# Variants of a minibinder against a DUF721 domain-containing protein

The target is a DUF721 domain-containing protein from Pasteurellaceae.

Target sequence: MRYEKTVNVCELIENSSLAKIMKKGLFLNELNIRLQRLFPAQYQGLYQVADINENELILEVTNATVRQALLFHQQELLNLVRHDYPTITKLKFIINPEFAYS

Starting binder sequence: SIADDLRELIAVLRRAAASTDPFDPRRQKRYVDRVDGVTGDRGLARRVNALDRPGLIRFLRFFHRQRPSAVPALKEILAAVEANQ

Structures and outcomes alike are computed, not measured, with each effect inferred from how a model rates one predicted interface against another.

1. D36L, in the binder's second helix, gives a mutant that is predicted to bind far more tightly than the starting design. Neither Asp36 nor Leu36 holds a steady contact with the target here, but the binder shifts its pose. Its Val35 gains packing against target Leu18, its Thr39 moves from target Ala19 to Ile13, and its Ala73 meets target Ser17. Meanwhile binder Asp41 leaves target Lys23, and binder Phe63 leaves target Ile21. The benefit appears indirect: replacing a charge with a nonpolar, helix-friendly side chain may help this helix settle against a hydrophobic surface. The mutant becomes the current lead.

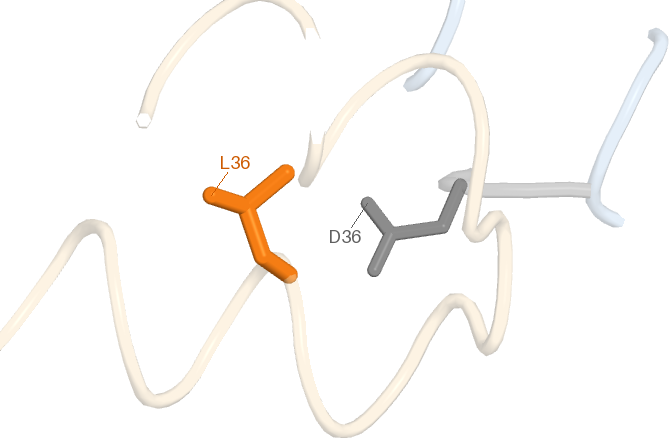
D36L, with the old binder laid onto the new pose, the old side chain gray and the new one orange; target residues, blue in close-ups, are too distant to be drawn here. These views use one predicted model apiece and draw its polar contacts as dashes; the text follows the consensus of the predictions, so the two can differ.

2. V48A, in the third helix, leaves the binder less likely to bind, by the model. Valine and alanine both only graze target Leu26, but nearby binder Leu51 loses its packing on that residue. Binder Asp41 also comes close to the like charge of target Glu14, while binder Phe63 regains target Ile21. Valine's extra bulk may support the packing around it. The current lead keeps Val48.

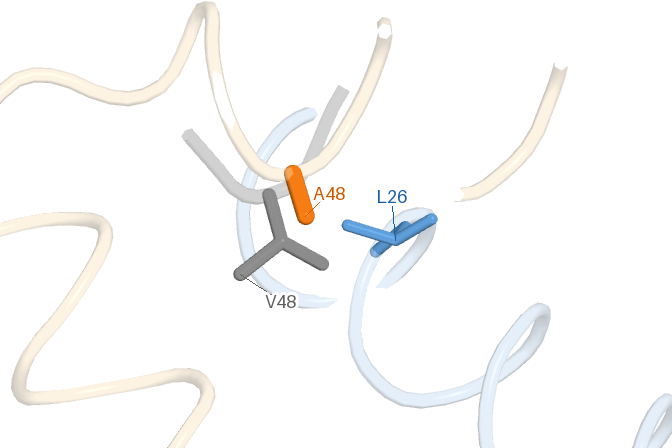
The V48A swap beside target Leu26.

3. With F62W, in the fourth helix, predicted binding is far weaker. Binder Phe62 lies against target Ile21, Lys24, Gly25 and Leu28, where glycine's lack of a side chain leaves room for a ring. The model cannot place the tryptophan mutant with confidence, so there are no reliable new contacts to explain the result. The larger ring may be hard to accommodate in this particular design, and the swap is dropped.

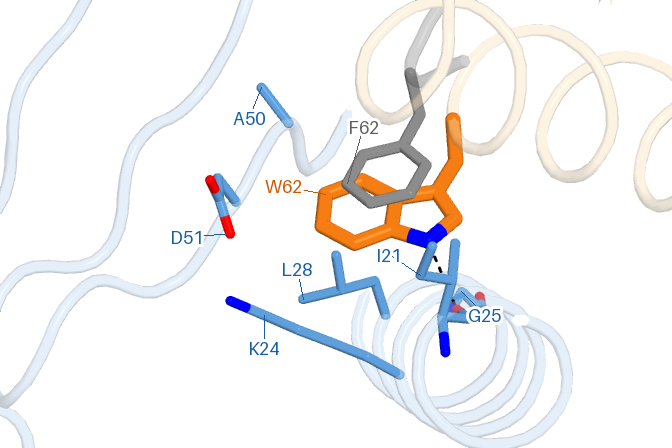
F62W with target Ile21, Lys24, Gly25, Leu28, Ala50 and Asp51.

4. A70I, also in the fourth helix, is predicted to tighten binding. Alanine scarcely reaches target Ile21, whereas isoleucine packs against it. A larger aliphatic side chain probably covers more of this nonpolar patch, enough to outweigh a lost contact between binder Val35 and target Met22. The current lead now carries D36L and A70I.

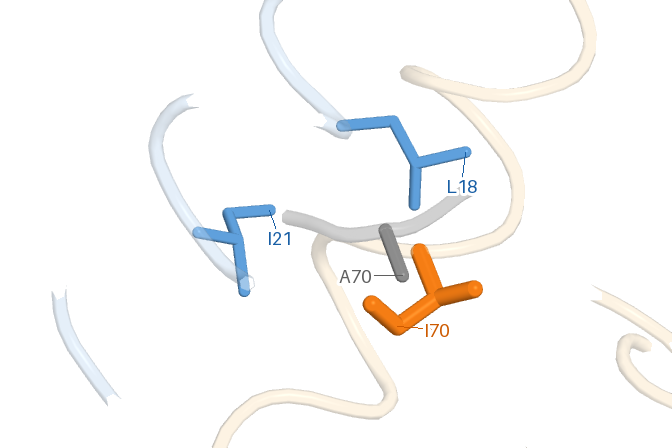
A70I alongside target Leu18 and Ile21.

5. Next door, S69F leaves predicted binding about the same. Serine only brushes target Ile21, and phenylalanine does no more despite its size. Elsewhere, binder Leu44 picks up target Ala19, to no clear effect. Added hydrophobic bulk seems to be of little use where it does not pack against the target. Ser69 stays.

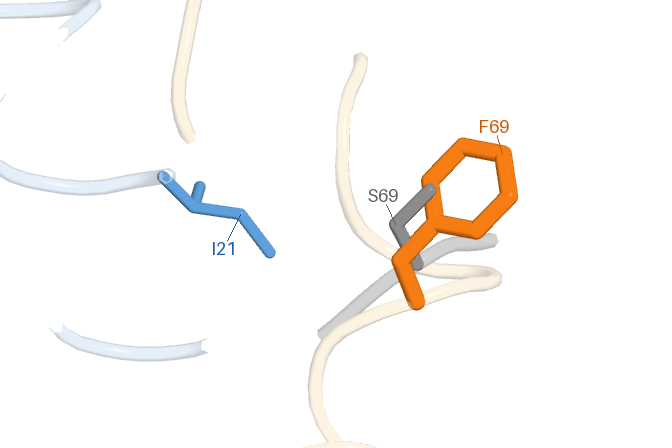
S69F shown with target Ile21.

6. The I70S mutant is far less likely to bind, by the model. The swap removes the isoleucine that rests on target Ile21, and the prediction no longer settles on a trustworthy arrangement of the complex. Serine is small and polar, so it presumably cannot supply the nonpolar cover that favors isoleucine over alanine at this position. The current lead retains Ile70.

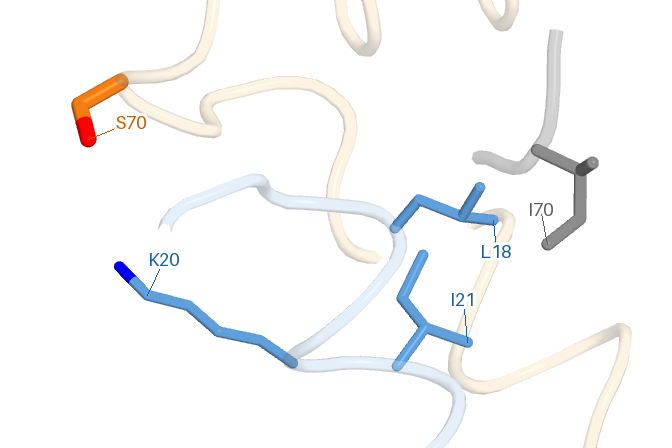
I70S, with the mutant laid onto the earlier design's pose, near target Leu18, Lys20 and Ile21.

7. A73E, about a turn farther along the fourth helix, weakens predicted binding greatly. Binder Ala73 sits against target Ser17 and Leu18, while glutamate finds no lasting partner. The losses spread: binder Val35 leaves target Leu18, binder Thr39 leaves target Ile13, and binder Glu76 loses its hydrogen bond to target Ser17. Binder Phe63 does gain target Leu18. A long, charged side chain probably fits poorly in a close, partly nonpolar space that suits a methyl group. Ala73 is kept.

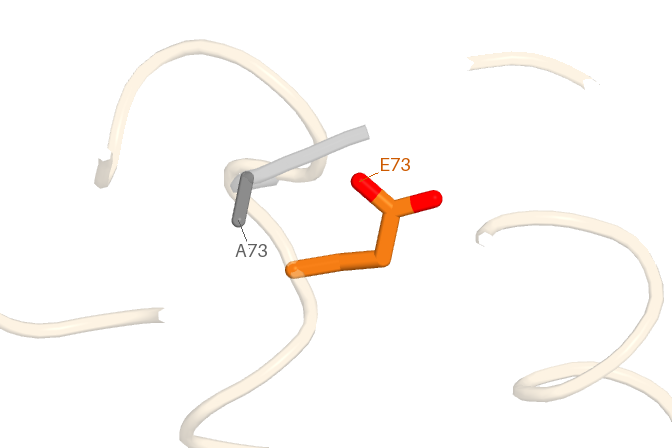
A73E, with the old binder laid onto the new pose and no target residue near enough to draw.

8. After I57Y, early in the fourth helix, the binder is about as likely to bind as before, by the model. Isoleucine packs against Ser102 at the end of the target chain; tyrosine instead makes glancing contact with target Glu98. Binder Arg61 gains a salt bridge to target Glu60. These changes may offset each other or may simply matter little, and the swap is not carried forward.

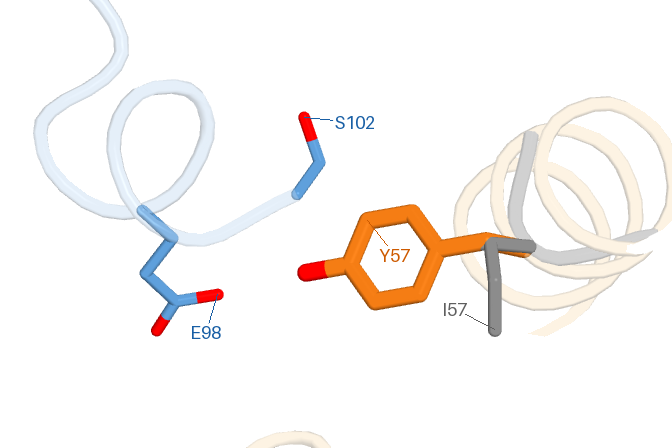
I57Y with target Glu98 and Ser102.

9. F62W, now made in the lead that contains Ile70, brings no appreciable change in predicted binding. Tryptophan covers the same target residues as phenylalanine: Ile21, Lys24, Gly25 and Leu28. Binder Arg65 loses its hydrogen bond to the backbone of target Ala50, and binder Leu44 gains target Ala19. Only A70I separates this mutant from the third, which suggests that packing by Ile70 steadies the complex enough to tolerate the larger ring. The cost of a swap can thus depend on its background. Phe62 remains in the current lead.

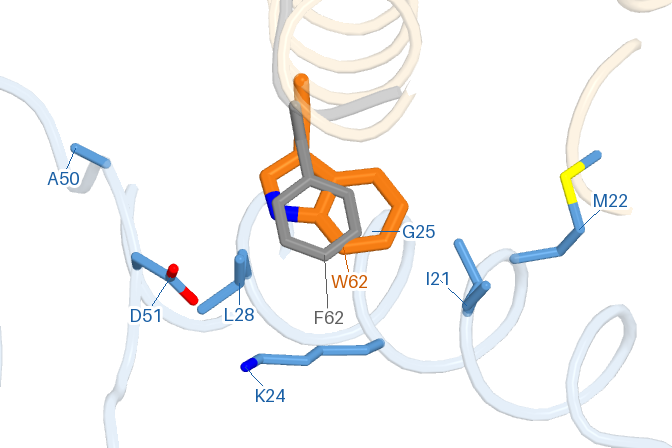
F62W among target Ile21, Met22, Lys24, Gly25, Leu28, Ala50 and Asp51.

10. I2M, near the start of the first helix, makes the binder more likely to bind, by the model. Isoleucine lies at the limit of contact with target Val9, and methionine packs against it. Its longer, unbranched and flexible side chain plausibly spans the gap while keeping the contact nonpolar. Binder Leu44 also gains target Ala19, but that contact appears without benefit in the fifth and ninth mutants, making it the less likely explanation. I2M joins D36L and A70I in the current lead.

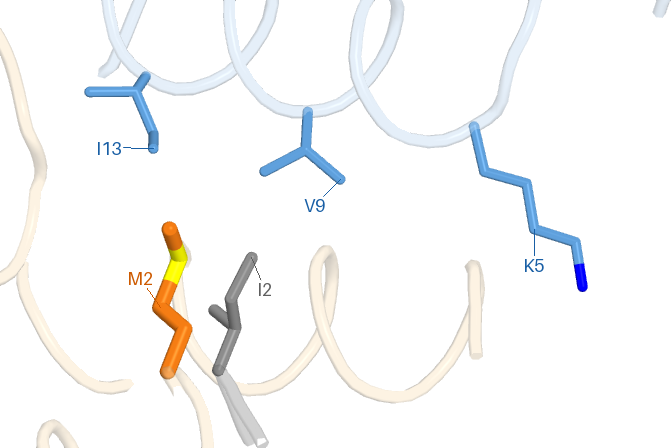
I2M beside target Lys5, Val9 and Ile13.

11. L44M, in the third helix, is predicted to bind about as tightly as the current lead. Leucine contacts target Ala19, Met22 and Lys23; methionine keeps Met22 and Lys23 but trades Ala19 for Leu26. Binder Val35 gains target Met22 and binder Ile77 gains target Leu12, while the salt bridge from binder Arg47 to target Glu30 is lost. This looks like an even exchange, and Leu44 stays.

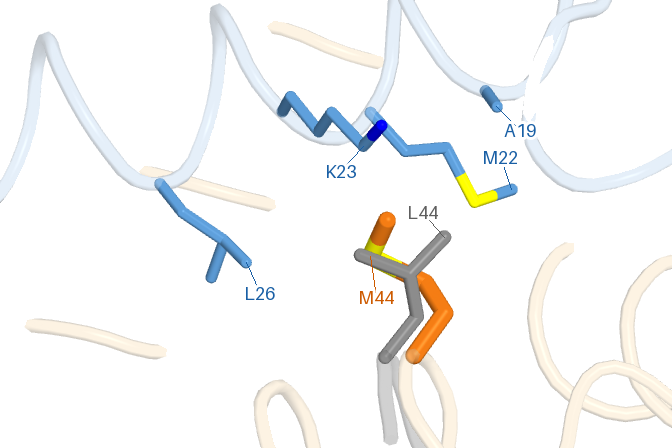
L44M with target Ala19, Met22, Lys23 and Leu26.

12. For F62L, in the fourth helix, the model predicts far weaker binding. Leucine still meets target Gly25 and Leu28, but it loses the contacts that phenylalanine makes with target Ile21 and Lys24. Hydrophobic character alone therefore seems insufficient. The site appears to need a broad side chain spanning successive turns of the target helix, as phenylalanine does and as tryptophan can when Ile70 is present. The current lead keeps Phe62.

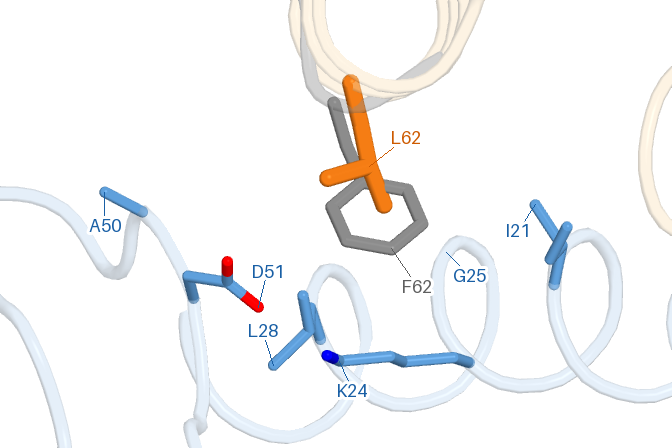
F62L near target Ile21, Lys24, Gly25, Leu28, Ala50 and Asp51.

13. L44V, back in the third helix, leaves the modelled likelihood of binding essentially unchanged. The shorter valine gives up target Ala19 but holds Met22 and Lys23, and binder Ile77 gains target Leu12. Leucine, methionine and valine all reach target Met22 and Lys23, which may be why they are interchangeable here. The swap is not retained.

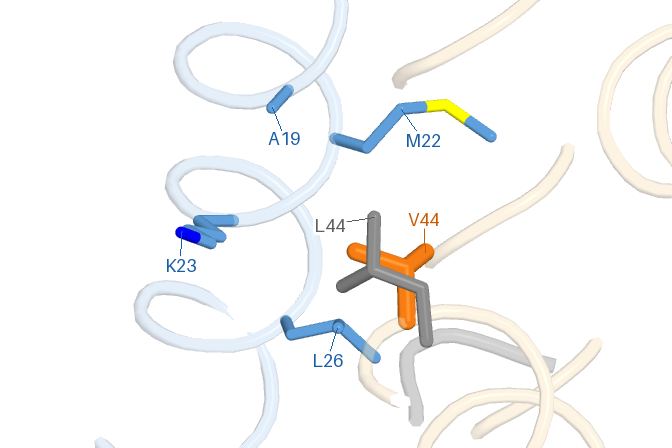
L44V alongside target Ala19, Met22, Lys23 and Leu26.

14. With V32P, in the second helix, the binder is much less likely to bind, by the model. Valine only skims target Met22, and proline has no steady contact, but the residues that follow are rearranged. Binder Val35 moves from target Leu18 to Met22, binder Leu36 loses the packing it has by now on target Met22, and binder Thr39 loses target Ile13. A new salt bridge from binder Asp41 to target Lys23 and packing of binder Leu44 on target Leu26 do not compensate. Proline lacks the backbone amide hydrogen used in helical bonding, so it probably distorts this helix. Val32 stays.

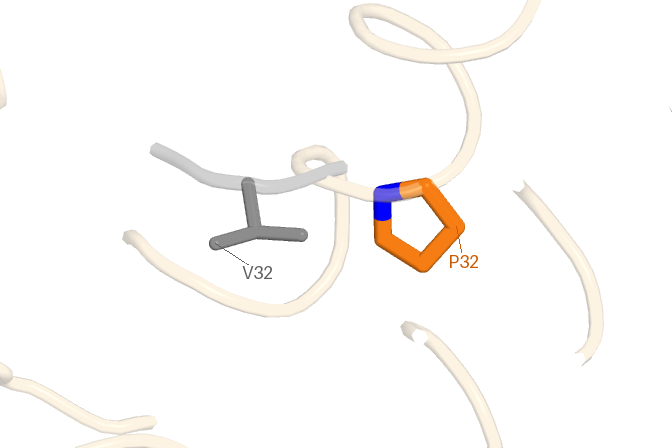
V32P, with the old binder laid onto the new pose and no target residue within drawing range.

15. I57T, in the fourth helix, has little effect on predicted binding. Threonine loses isoleucine's contact with target Ser102 and forms no steady replacement. Taken with the tyrosine mutant, this suggests that packing on the target's last residue contributes little. The current lead is unchanged.

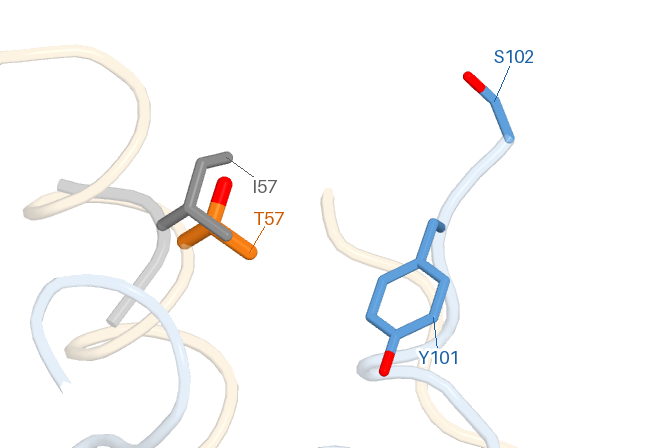
I57T shown with target Tyr101 and Ser102.

16. The D4E mutant, altered in the first helix, is about equally likely to bind, by the model. Neither aspartate nor glutamate makes a lasting contact with the target. The swap keeps the negative charge and adds only a methylene group, so the interface presumably has little to respond to. Asp4 is kept.

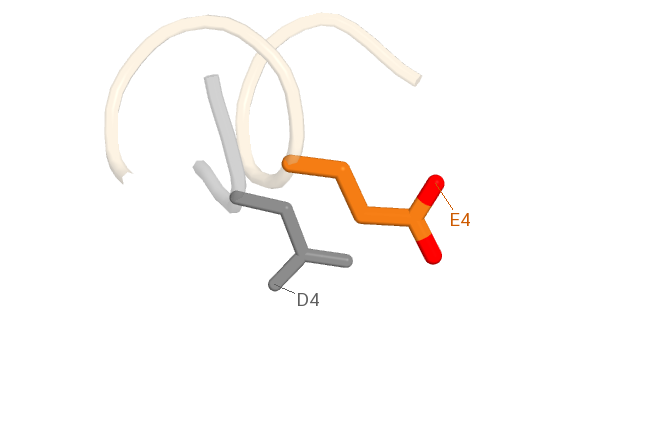
D4E, with no target residue close enough to be shown.

17. L51V, in the loop between the third and fourth helices, is also neutral for predicted binding. Leucine packs against target Leu26, whereas valine only lightly touches target Leu26 and Asn29. Binder Val48 now packs on that same target leucine and may make up for the shorter side chain. The current lead keeps Leu51.

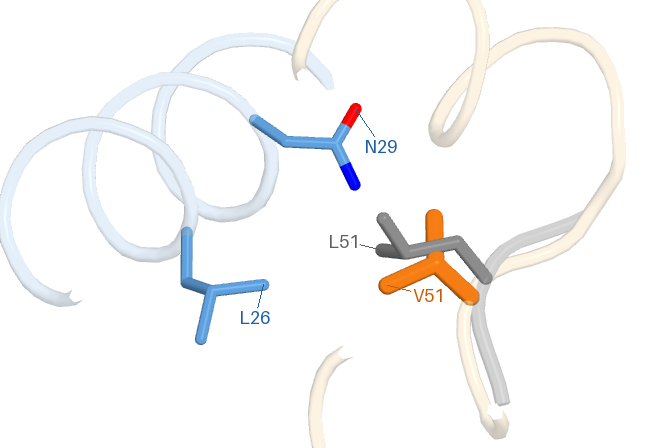
L51V beside target Leu26 and Asn29.

The best design overall is the tenth mutant, which carries I2M, D36L and A70I. It is predicted to bind far more tightly than the starting design, and its interface is modelled with confidence.

Final binder sequence: SMADDLRELIAVLRRAAASTDPFDPRRQKRYVDRVLGVTGDRGLARRVNALDRPGLIRFLRFFHRQRPSIVPALKEILAAVEANQ

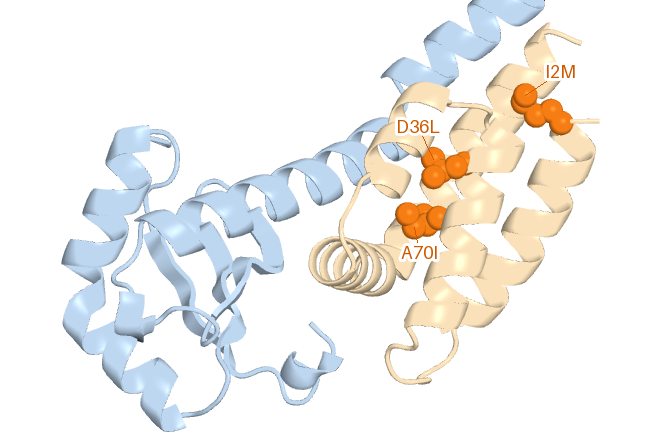
The whole final complex, with the target pale blue, the binder pale orange and the side chains that differ from the start as orange spheres.

The predictions favor a binder that covers the target's nonpolar helical surface from Val9 and Ile13 through Leu18, Ile21 and Met22 to Leu26 and Leu28. The clearest preferences lie in the binder's fourth helix: an aromatic ring at position 62, most dependably phenylalanine, over target Gly25; a substantial aliphatic side chain at 70 against target Leu18 and Ile21; and a small one at 73 against target Ser17 and Leu18. Elsewhere in the binder, they favor methionine at 2 to reach target Val9, leucine over aspartate at 36, which ends up on target Met22, and valine over alanine at 48.

Polar contacts border this core, although no swap tests them directly. Binder Arg47, Arg61 and Arg65 form salt bridges with target Glu30, Glu98 and Glu60, respectively, while binder Arg58 and Glu76 hydrogen-bond to target Asn29 and Ser17. Binder positions 4, 44, 51, 57 and 69 accept the alternatives tried without clear gain or loss. By the model, the changes most worth avoiding in the binder are loss of the ring at 62, a small polar residue at 70, a long charged one at 73, and proline at 32 in the second helix.